Mutating a minibinder against Darcynin 1

The target is Darcynin 1 from Bacteroidota, possibly a single domain of the protein.

Target sequence: MKHTILILLNATKHWLELSRERRKQFFELEFIPIAAKFSDTINIRMFDSEAFHAKHSDFLLLEVRDLKDYYYFIEHLRDSKIYTIPYFEINDIVVGLENGFQAFEHDMK

Starting binder sequence: GESEAERRVRELRREAERLEAEAERMRKELDRGEPDFGTRSILVQTVQKAGAARVQARRLAEEIAAQ

The predicted pose of the binder on its target:
């Protein structure tokens, strides 16, 4: 069973004050290794959204095949500069099952 | 000769190597400071595809060794 998860983020002043080089270093040295660790069970797409939303500078779209790995992914983010500085605030997390109600109705037969 | 399962492991490893090389090229583009829109997300996708191929290769190799 796959879960679709949106993680709504807002860049903090700490992120915005970084040079382009330091932002690239964070991306390559901290974010990418975390994403690679969960390559088998969590697919990650990244979106810029500051032009469309006042409070969500970015969001992640995850397709998650294993919720335990999602929990571990979040713990890795909590240990990274995303949380510890912080570079980003999580504004909300939305979780859904594609066609979940339809599947429920099928199973109730 | 090589079994079908052993060929599949080799193919998965070759695919991972190609994707890793592609990811490295994308990283160098980011270092030049002229990434197009979406290059970071495509880089993450490419890295993840390579990692998934490596996990699949490892699982299959372990199944072969258990025979």
């Amino acid at each position: 069973m796959k879960h679709t998860i949106l993680i709504l983020l807002n860049a903090t002043k700490h992120w915005l004050e970084l040079s382009r080089e330091r932002r690239k270093q964070f991306f390559e040295l901290e974010f990418i290794p975390i994403a690679a660790k969960f390559s088998d069970t969590i697919n990650i797409r990244m979106f810029d959204s500051e032009a469309f939303h006042a409070k969500h500078s970015d969001f992640l779209l995850l397709e998650v095949r294993d919720l335990k790995d999602y929990y571990y992914f979040i713990e890795h983010l909590r240990d990274s500069k995303i949380y510890t500085i912080p570079y980003f605030e999580i504004n909300d997390i939305v979780v859904g099952l594609e066609n979940g109600f339809q599947a429920f109705e099928h199973d109730m037969k | 000769g090589e079994s079908e399962a052993e060929r599949r492991v080799r193919e998965l490893r070759r695919e991972a190597e190609r994707l890793e090389a592609e990811a490295e090229r994308m990283r160098k583009e980011l270092d030049r400071g002229e990434p197009d829109f979406g290059t970071r997300s495509i880089l993450v996708q490419t890295v993840q595809k390579a990692g998934a191929a490596r996990v699949q290769a490892r699982r299959l190799a372990e199944e072969i060794a258990a025979q």

All structures and binding outcomes here are computed predictions, not measurements.

Trial 1 makes D31T + R32D + F37Y + V44I in the binder. D31 forms a backbone hydrogen bond with target K24, V44 rests on target F27 and F31, and R32 and F37 have no lasting contacts. For predicted binding, the set is inconsequential. The new I44 also reaches target I44 and M46, and Y37 meets target D48, but T31 loses K24, so gains and losses may cancel. The starting design remains the running best.

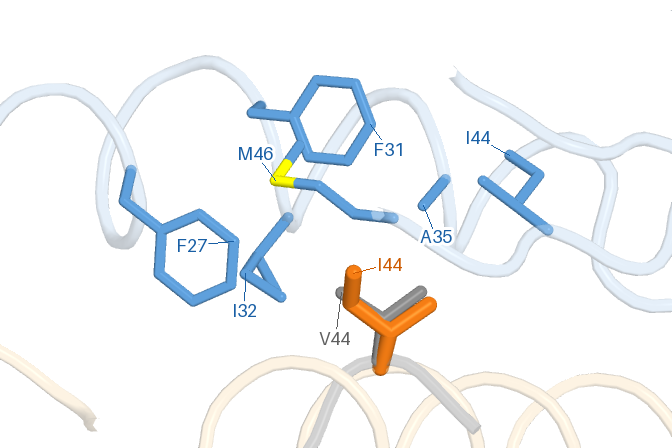
V44I near target F27, F31, I44 and M46, with the old side chain gray, the new one orange and target residues blue. Here and below, any dashes link polar atoms that lie close in one sampled model; the text counts only contacts that most of the models share.

Trial 2 tries R27I + Q45L + V47L + A52S. Q45 hydrogen-bonds to target N43 and I44, V47 lies against target I32 and A36, and the other two make only glancing contact. Predicted binding strength is far lower than for the running best, with no reliable bound structure. Leucine cannot make Q45's hydrogen bonds, but any of the four could be responsible.

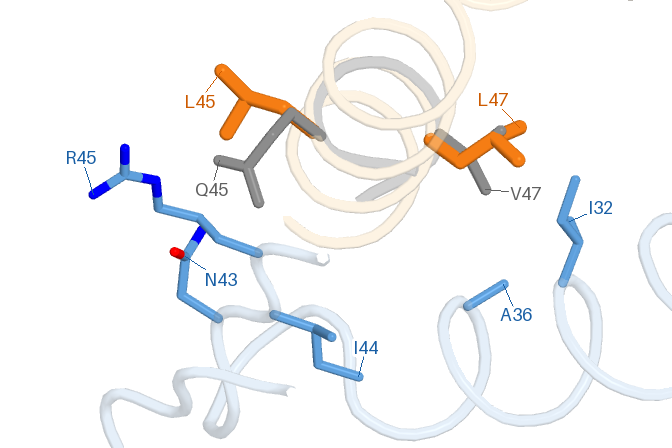
V47L and Q45L, laid onto the earlier pose, near target I32, A36, N43 and I44.

Trial 3 tests D31E + R40F + S41L + Q48N. D31 contacts target K24 and R40 leans on target F27, while S41 hydrogen-bonds to the target backbone at M46, and Q48 at A35, I42 and I44. The combination strongly disfavors binding in the model, which finds no convincing placement. Leucine lacks serine's hydroxyl and asparagine is shorter than glutamine, so both backbone anchors may be lost.

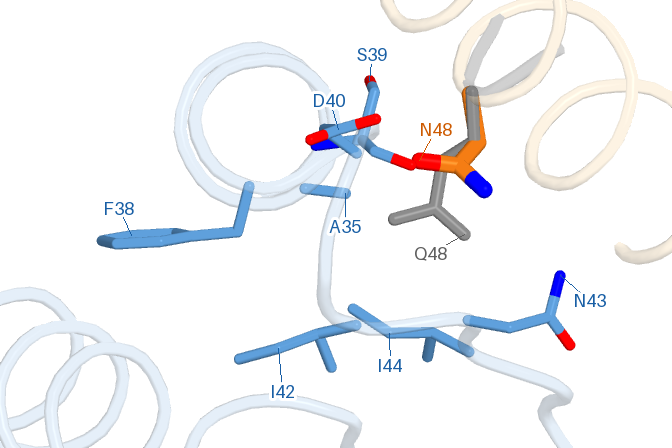
Q48N, laid onto the earlier pose, near target A35, I42 and I44.

Trial 4 is R40G, removing the side chain that leans on target F27. For predicted binding, this makes little difference. G40 only grazes F27 and M46, while binder P35 picks up target R20 and binder F37 picks up target M46 and D58. Either arginine contributes little here or its neighbors compensate.

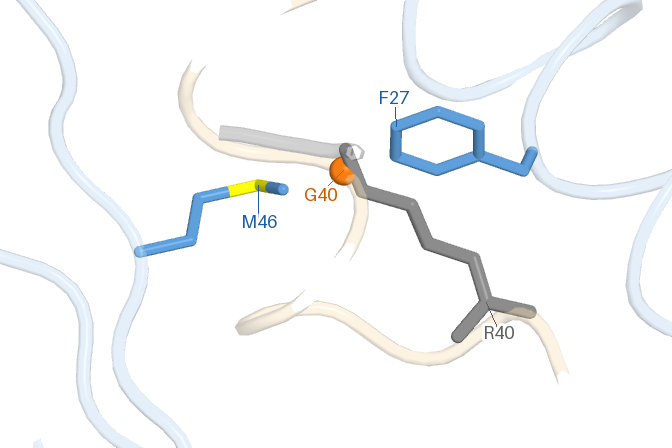
R40G beside target F27 and M46.

Trial 5, V47I, enlarges a side chain lying against target I32 and A36. Computed binding strength is level with the running best. Isoleucine keeps I32 but not A36, so the extra carbon seems to add nothing useful.

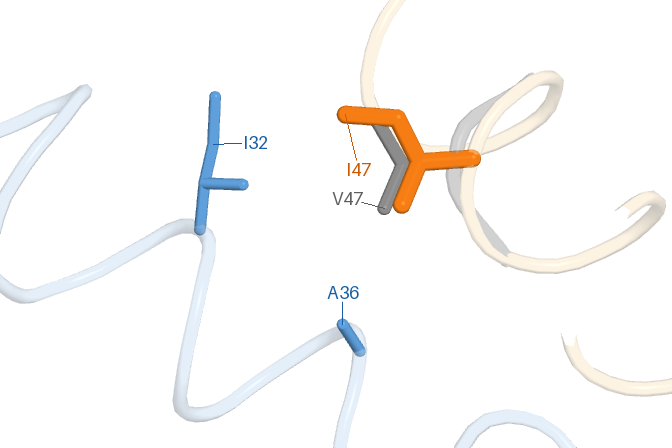
V47I beside target I32 and A36.

Trial 6, R40Y, again replaces the arginine on target F27. The mutation strongly favors predicted binding, and the variant becomes the running best. Y40 covers both F27 and I32 of the target, and an aromatic ring probably suits this nonpolar patch better than a flexible, charged chain. The surroundings shift too: binder P35 settles against target R20 and R23, while binder V44 leaves F27 and Q45 gives up its hydrogen bonds.

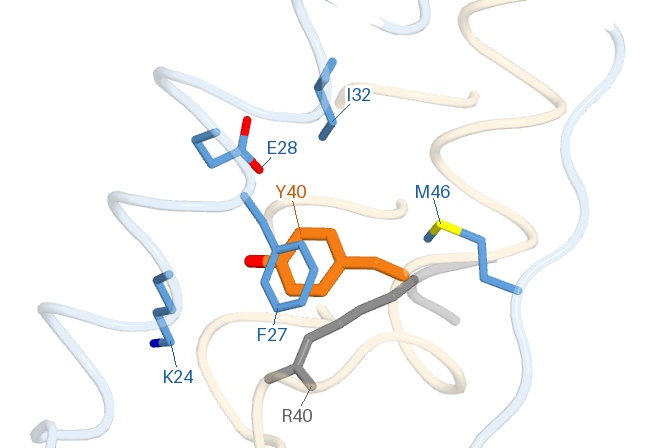
R40Y beside target F27 and I32.

Trial 7 makes V44I in the Y40 design, where V44 touches target F31 and M46. For binding, the mutation is predicted to be harmful. Isoleucine adds target I32, but binder V47 loses that same partner. The substitution was tolerated among the mutations of trial 1, so the new tyrosine may leave less room for it.

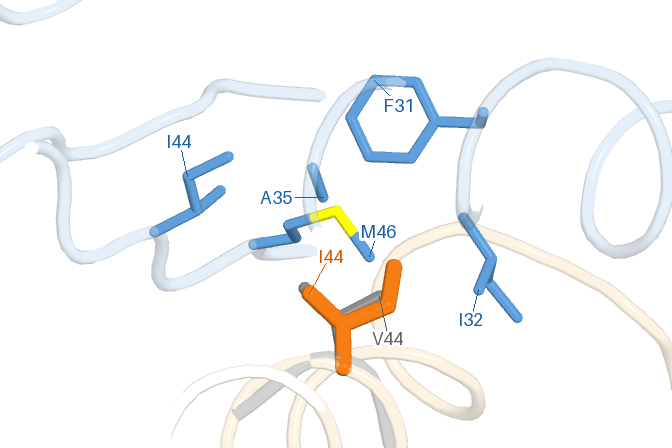
V44I among target F31, I32 and M46.

Trial 8 combines L30K + G38K + V47I + Q48F. L30 brushes target K24, G38 makes a backbone hydrogen bond to target D48, V47 touches target I32, and Q48 holds its three backbone partners. Modelled binding is far weaker than for the running best, and no dependable complex emerges. Phenylalanine cannot replace Q48's hydrogen bonds, and lysine may not fit where glycine sat.

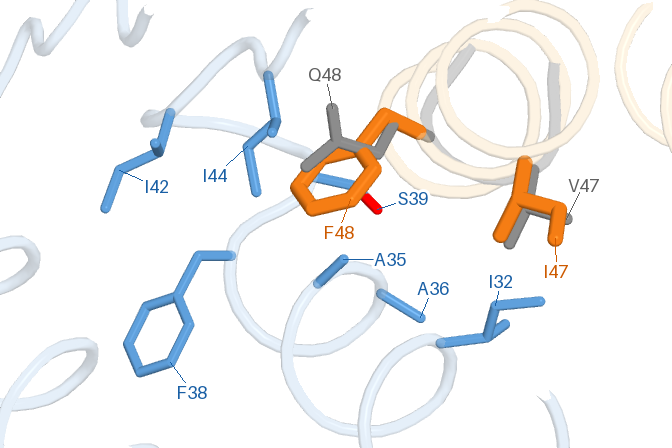
Q48F and V47I, laid onto the earlier pose, near target I32, A35, I42 and I44.

Trial 9 tries R27Q + R32M + V44L + Q48N. R27 forms a salt bridge with target E28, R32 is free, V44 touches target F31 and M46, and Q48 bonds to the target backbone. These mutations are predicted to disfavor binding heavily, leaving the binder's position uncertain. Q48N is again a suspect, alongside the lost charge pair and the bulkier leucine.

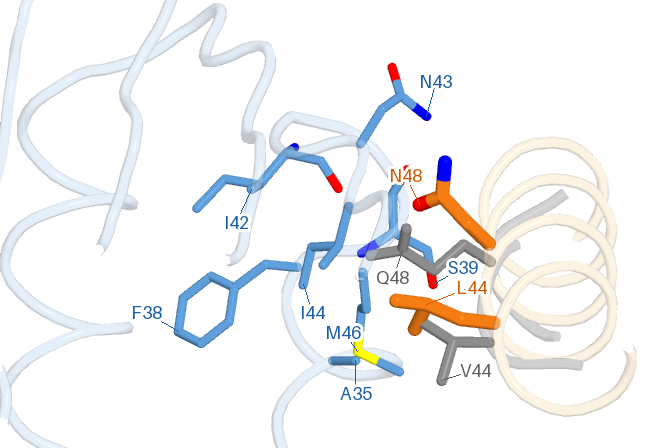
Q48N and V44L, laid onto the earlier pose, near target A35, I42, I44 and M46.

Trial 10, P35V, alters a loop residue nestled against target R20, R23 and K24. The computed effect on binding is negligible. Valine adds target F27 and a backbone hydrogen bond to R23, but binder E34 loses its salt bridge to R20, plausibly an even trade. Proline stays.

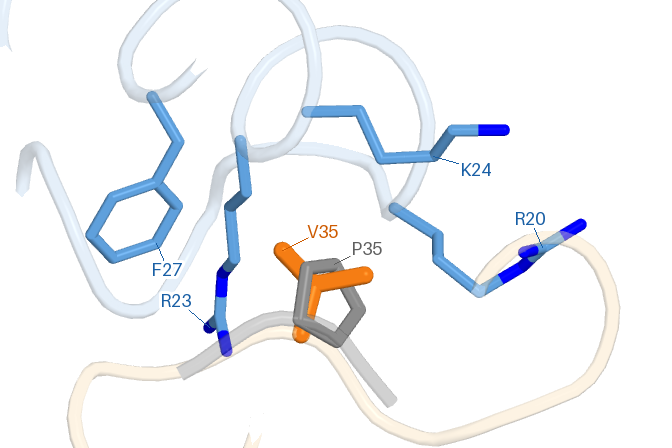
P35V beside target R20, R23, K24 and F27.

Trial 11 makes P35D + V44L + Q48E + G51Q. P35 sits on target R20, R23 and K24, V44 on target F31 and M46, and Q48 against the target backbone, while G51 skims target S39. Predicted binding falls far below the running best, with no trustworthy arrangement. Glutamate has glutamine's shape but cannot donate hydrogen bonds to backbone carbonyls, which is one possible cause.

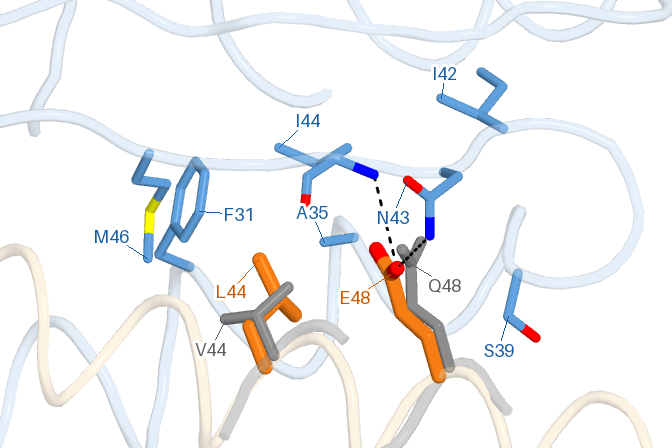
Q48E and V44L near target F31, A35, I42, I44 and M46.

Trial 12 tests F37M + Y40F + S41L + Q45M. In the running best, F37 is surrounded by target L9, F27, F31, M46, D58, L60 and F88. Y40 covers target F27 and I32, S41 bonds to the backbone of target M46, and Q45 is marginal. The set strongly disfavors modelled binding, and the complex cannot be placed with confidence. Losing the enclosed ring or the serine hydroxyl could explain this; Y40F cannot be judged separately.

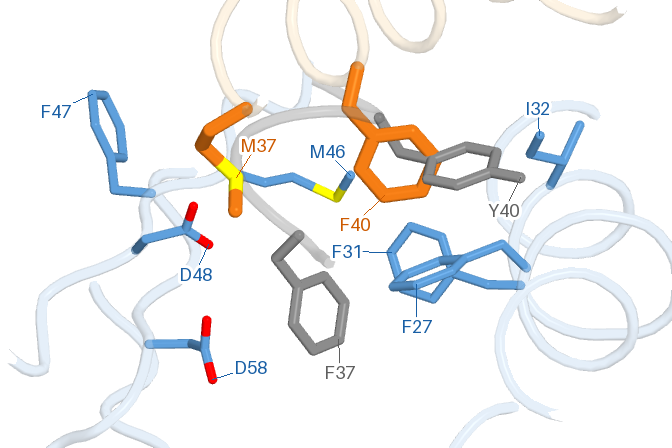
F37M and Y40F, laid onto the earlier pose, near target F27, F31, I32 and M46.

Trial 13 is F37M + Y40L + L43K + R59K. F37 fills its pocket, Y40 and L43 share target I32, and R59 pairs with target D40. For predicted binding, the set is very harmful. M37 touches only target M46, F47 and D48, and L40 only target F27. K43 forms a salt bridge with target E28 and K59 keeps D40, but binder R27 and D31 lose their salt bridges. Reduced nonpolar burial from losing both rings is a likely cause.

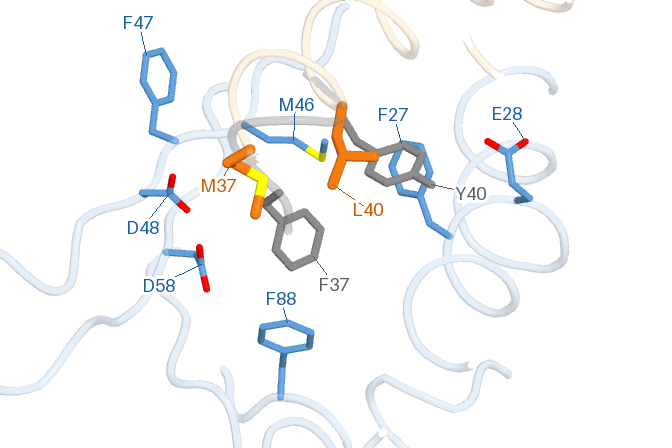
F37M and Y40L near target F27, M46, F47 and D48.

Trial 14, L43A, trims a side chain resting on target I32. Predicted binding strength matches the running best. Alanine makes no lasting contact, but binder R27 moves onto I32, Y40 hydrogen-bonds to target E28 and V47 reaches target A36. Neighbors seem able to cover for the leucine, which is nonetheless kept.

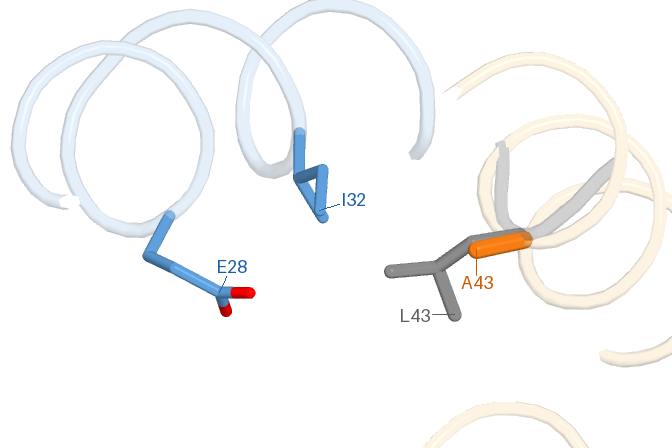
L43A beside target E28 and I32.

Trial 15, E34D, shortens the loop residue that pairs with target R20. The mutation has a neutral influence on computed binding and is not carried forward. Aspartate keeps the salt bridge with less packing, suggesting that length is unimportant here.

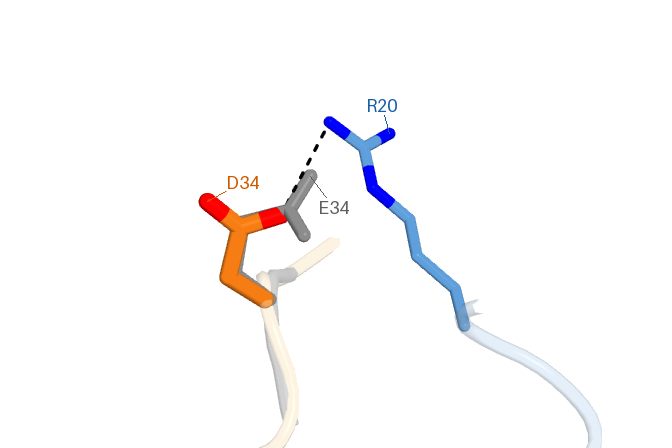
E34D beside target R20.

Trial 16 combines D31E + D36S + I42P + V47I. D31 pairs with target K24, D36 sits near the like-charged target D48, I42 has no lasting contact, and V47 touches target I32. For binding, the set is predicted to be beneficial, and all four mutations join the running best. S36 hydrogen-bonds to D48, E31 holds K24 through a backbone hydrogen bond, I47 keeps I32, and P42 stays clear of the target. Turning repulsion into a hydrogen bond is an attractive explanation, though D36S is never tested alone.

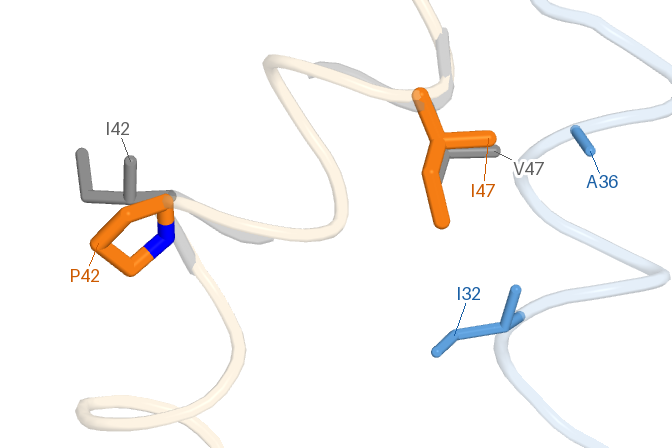
V47I and I42P, with target I32 and A36.

Trial 17, V55G, removes a side chain lying against target D40. Modelled binding is about as strong as for the running best, which keeps its valine. Glycine hardly reaches D40, while binder Q45 regains hydrogen bonds to target N43 and I44. A nonpolar contact with a charged residue may be worth little.

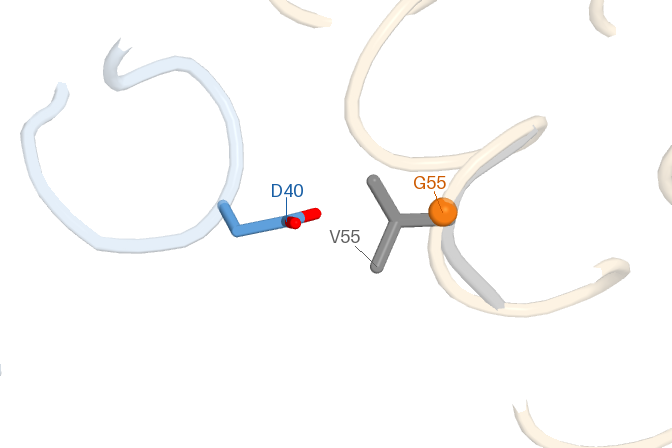
V55G beside target D40.

Trial 18 tries E31L + Q48M + G51D + R59L. E31 bonds to target K24, Q48 to the target backbone and R59 to target D40, while G51 skims target S39. The mutations disfavor predicted binding. M48 lies against target A35, S39 and I44 without hydrogen bonds, L31 and D51 make only faint contact, and L59 loses D40. Packing apparently does not repay the lost polar interactions.

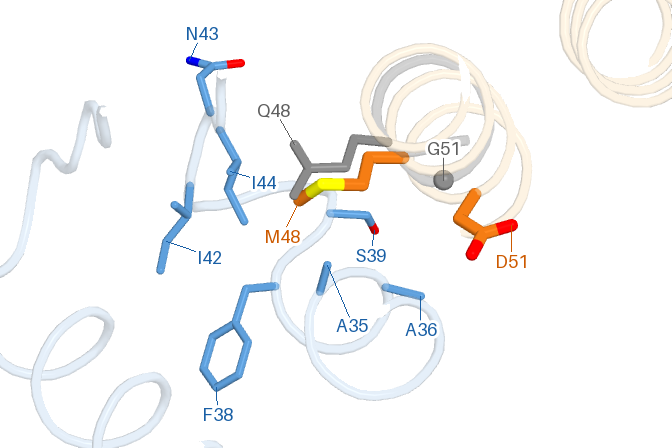
Q48M and G51D near target A35, A36, S39 and I44.

Trial 19 makes F37T + Q45H + A52R + R59K. F37 occupies its pocket, Q45 grazes target I44 and R45, A52 grazes target S39 and D40, and R59 pairs with D40. For predicted binding, the set is harmful. T37 hydrogen-bonds to target D48 and D58, H45 to target N43 and R45, and K59 keeps D40. However, threonine leaves most of the pocket empty and R52 approaches the like-charged target R65, which probably outweighs the new bonds.

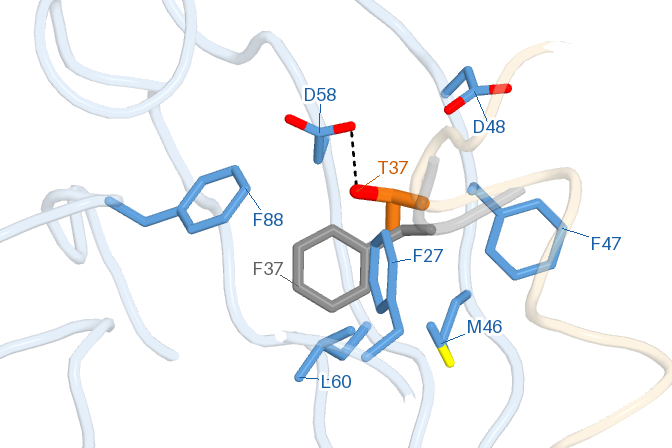
F37T near target F27, M46, D48, D58, L60 and F88.

The overall best is the trial 16 design, carrying D31E + D36S + R40Y + I42P + V47I. Its interface is modelled with confidence, and its predicted binding is far better than at the start.

Final binder sequence: GESEAERRVRELRREAERLEAEAERMRKELERGEPSFGTYSPLVQTIQKAGAARVQARRLAEEIAAQ

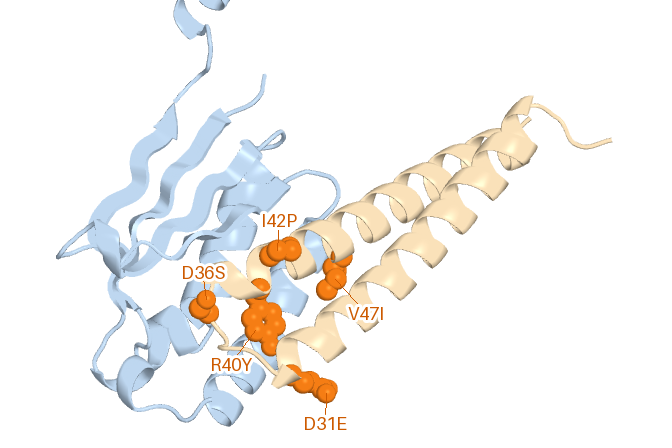
The final complex, with the target pale blue, the binder pale orange and the side chains that differ from the start as orange spheres.

Against this target, the predictions favor two aromatic residues at the center of the interface: binder F37 in the pocket lined by target L9, F27, F31, M46, L60 and F88, and binder Y40 across target F27 and I32. Only the tyrosine's benefit is shown by a single mutation. Beside them, valine is preferred to isoleucine at binder position 44, while either serves at 47.

The predictions also favor keeping the binder's hydrogen-bonding anchors: Q48 and S41 on the target backbone, and G38 with an uncharged S36 at target D48. Every variant replacing Q48, S41 or G38 fares worse, although always with other mutations present. Around the edge, the favored design pairs binder R27 with target E28, an acid at 34 with target R20, and a base at 59 with target D40. Binder positions 35, 43 and 55 tolerate the single changes tried. The changes to avoid, by these predictions, are giving up the central rings, crowding position 44, removing the backbone anchors and placing like charges near target D48 or R65.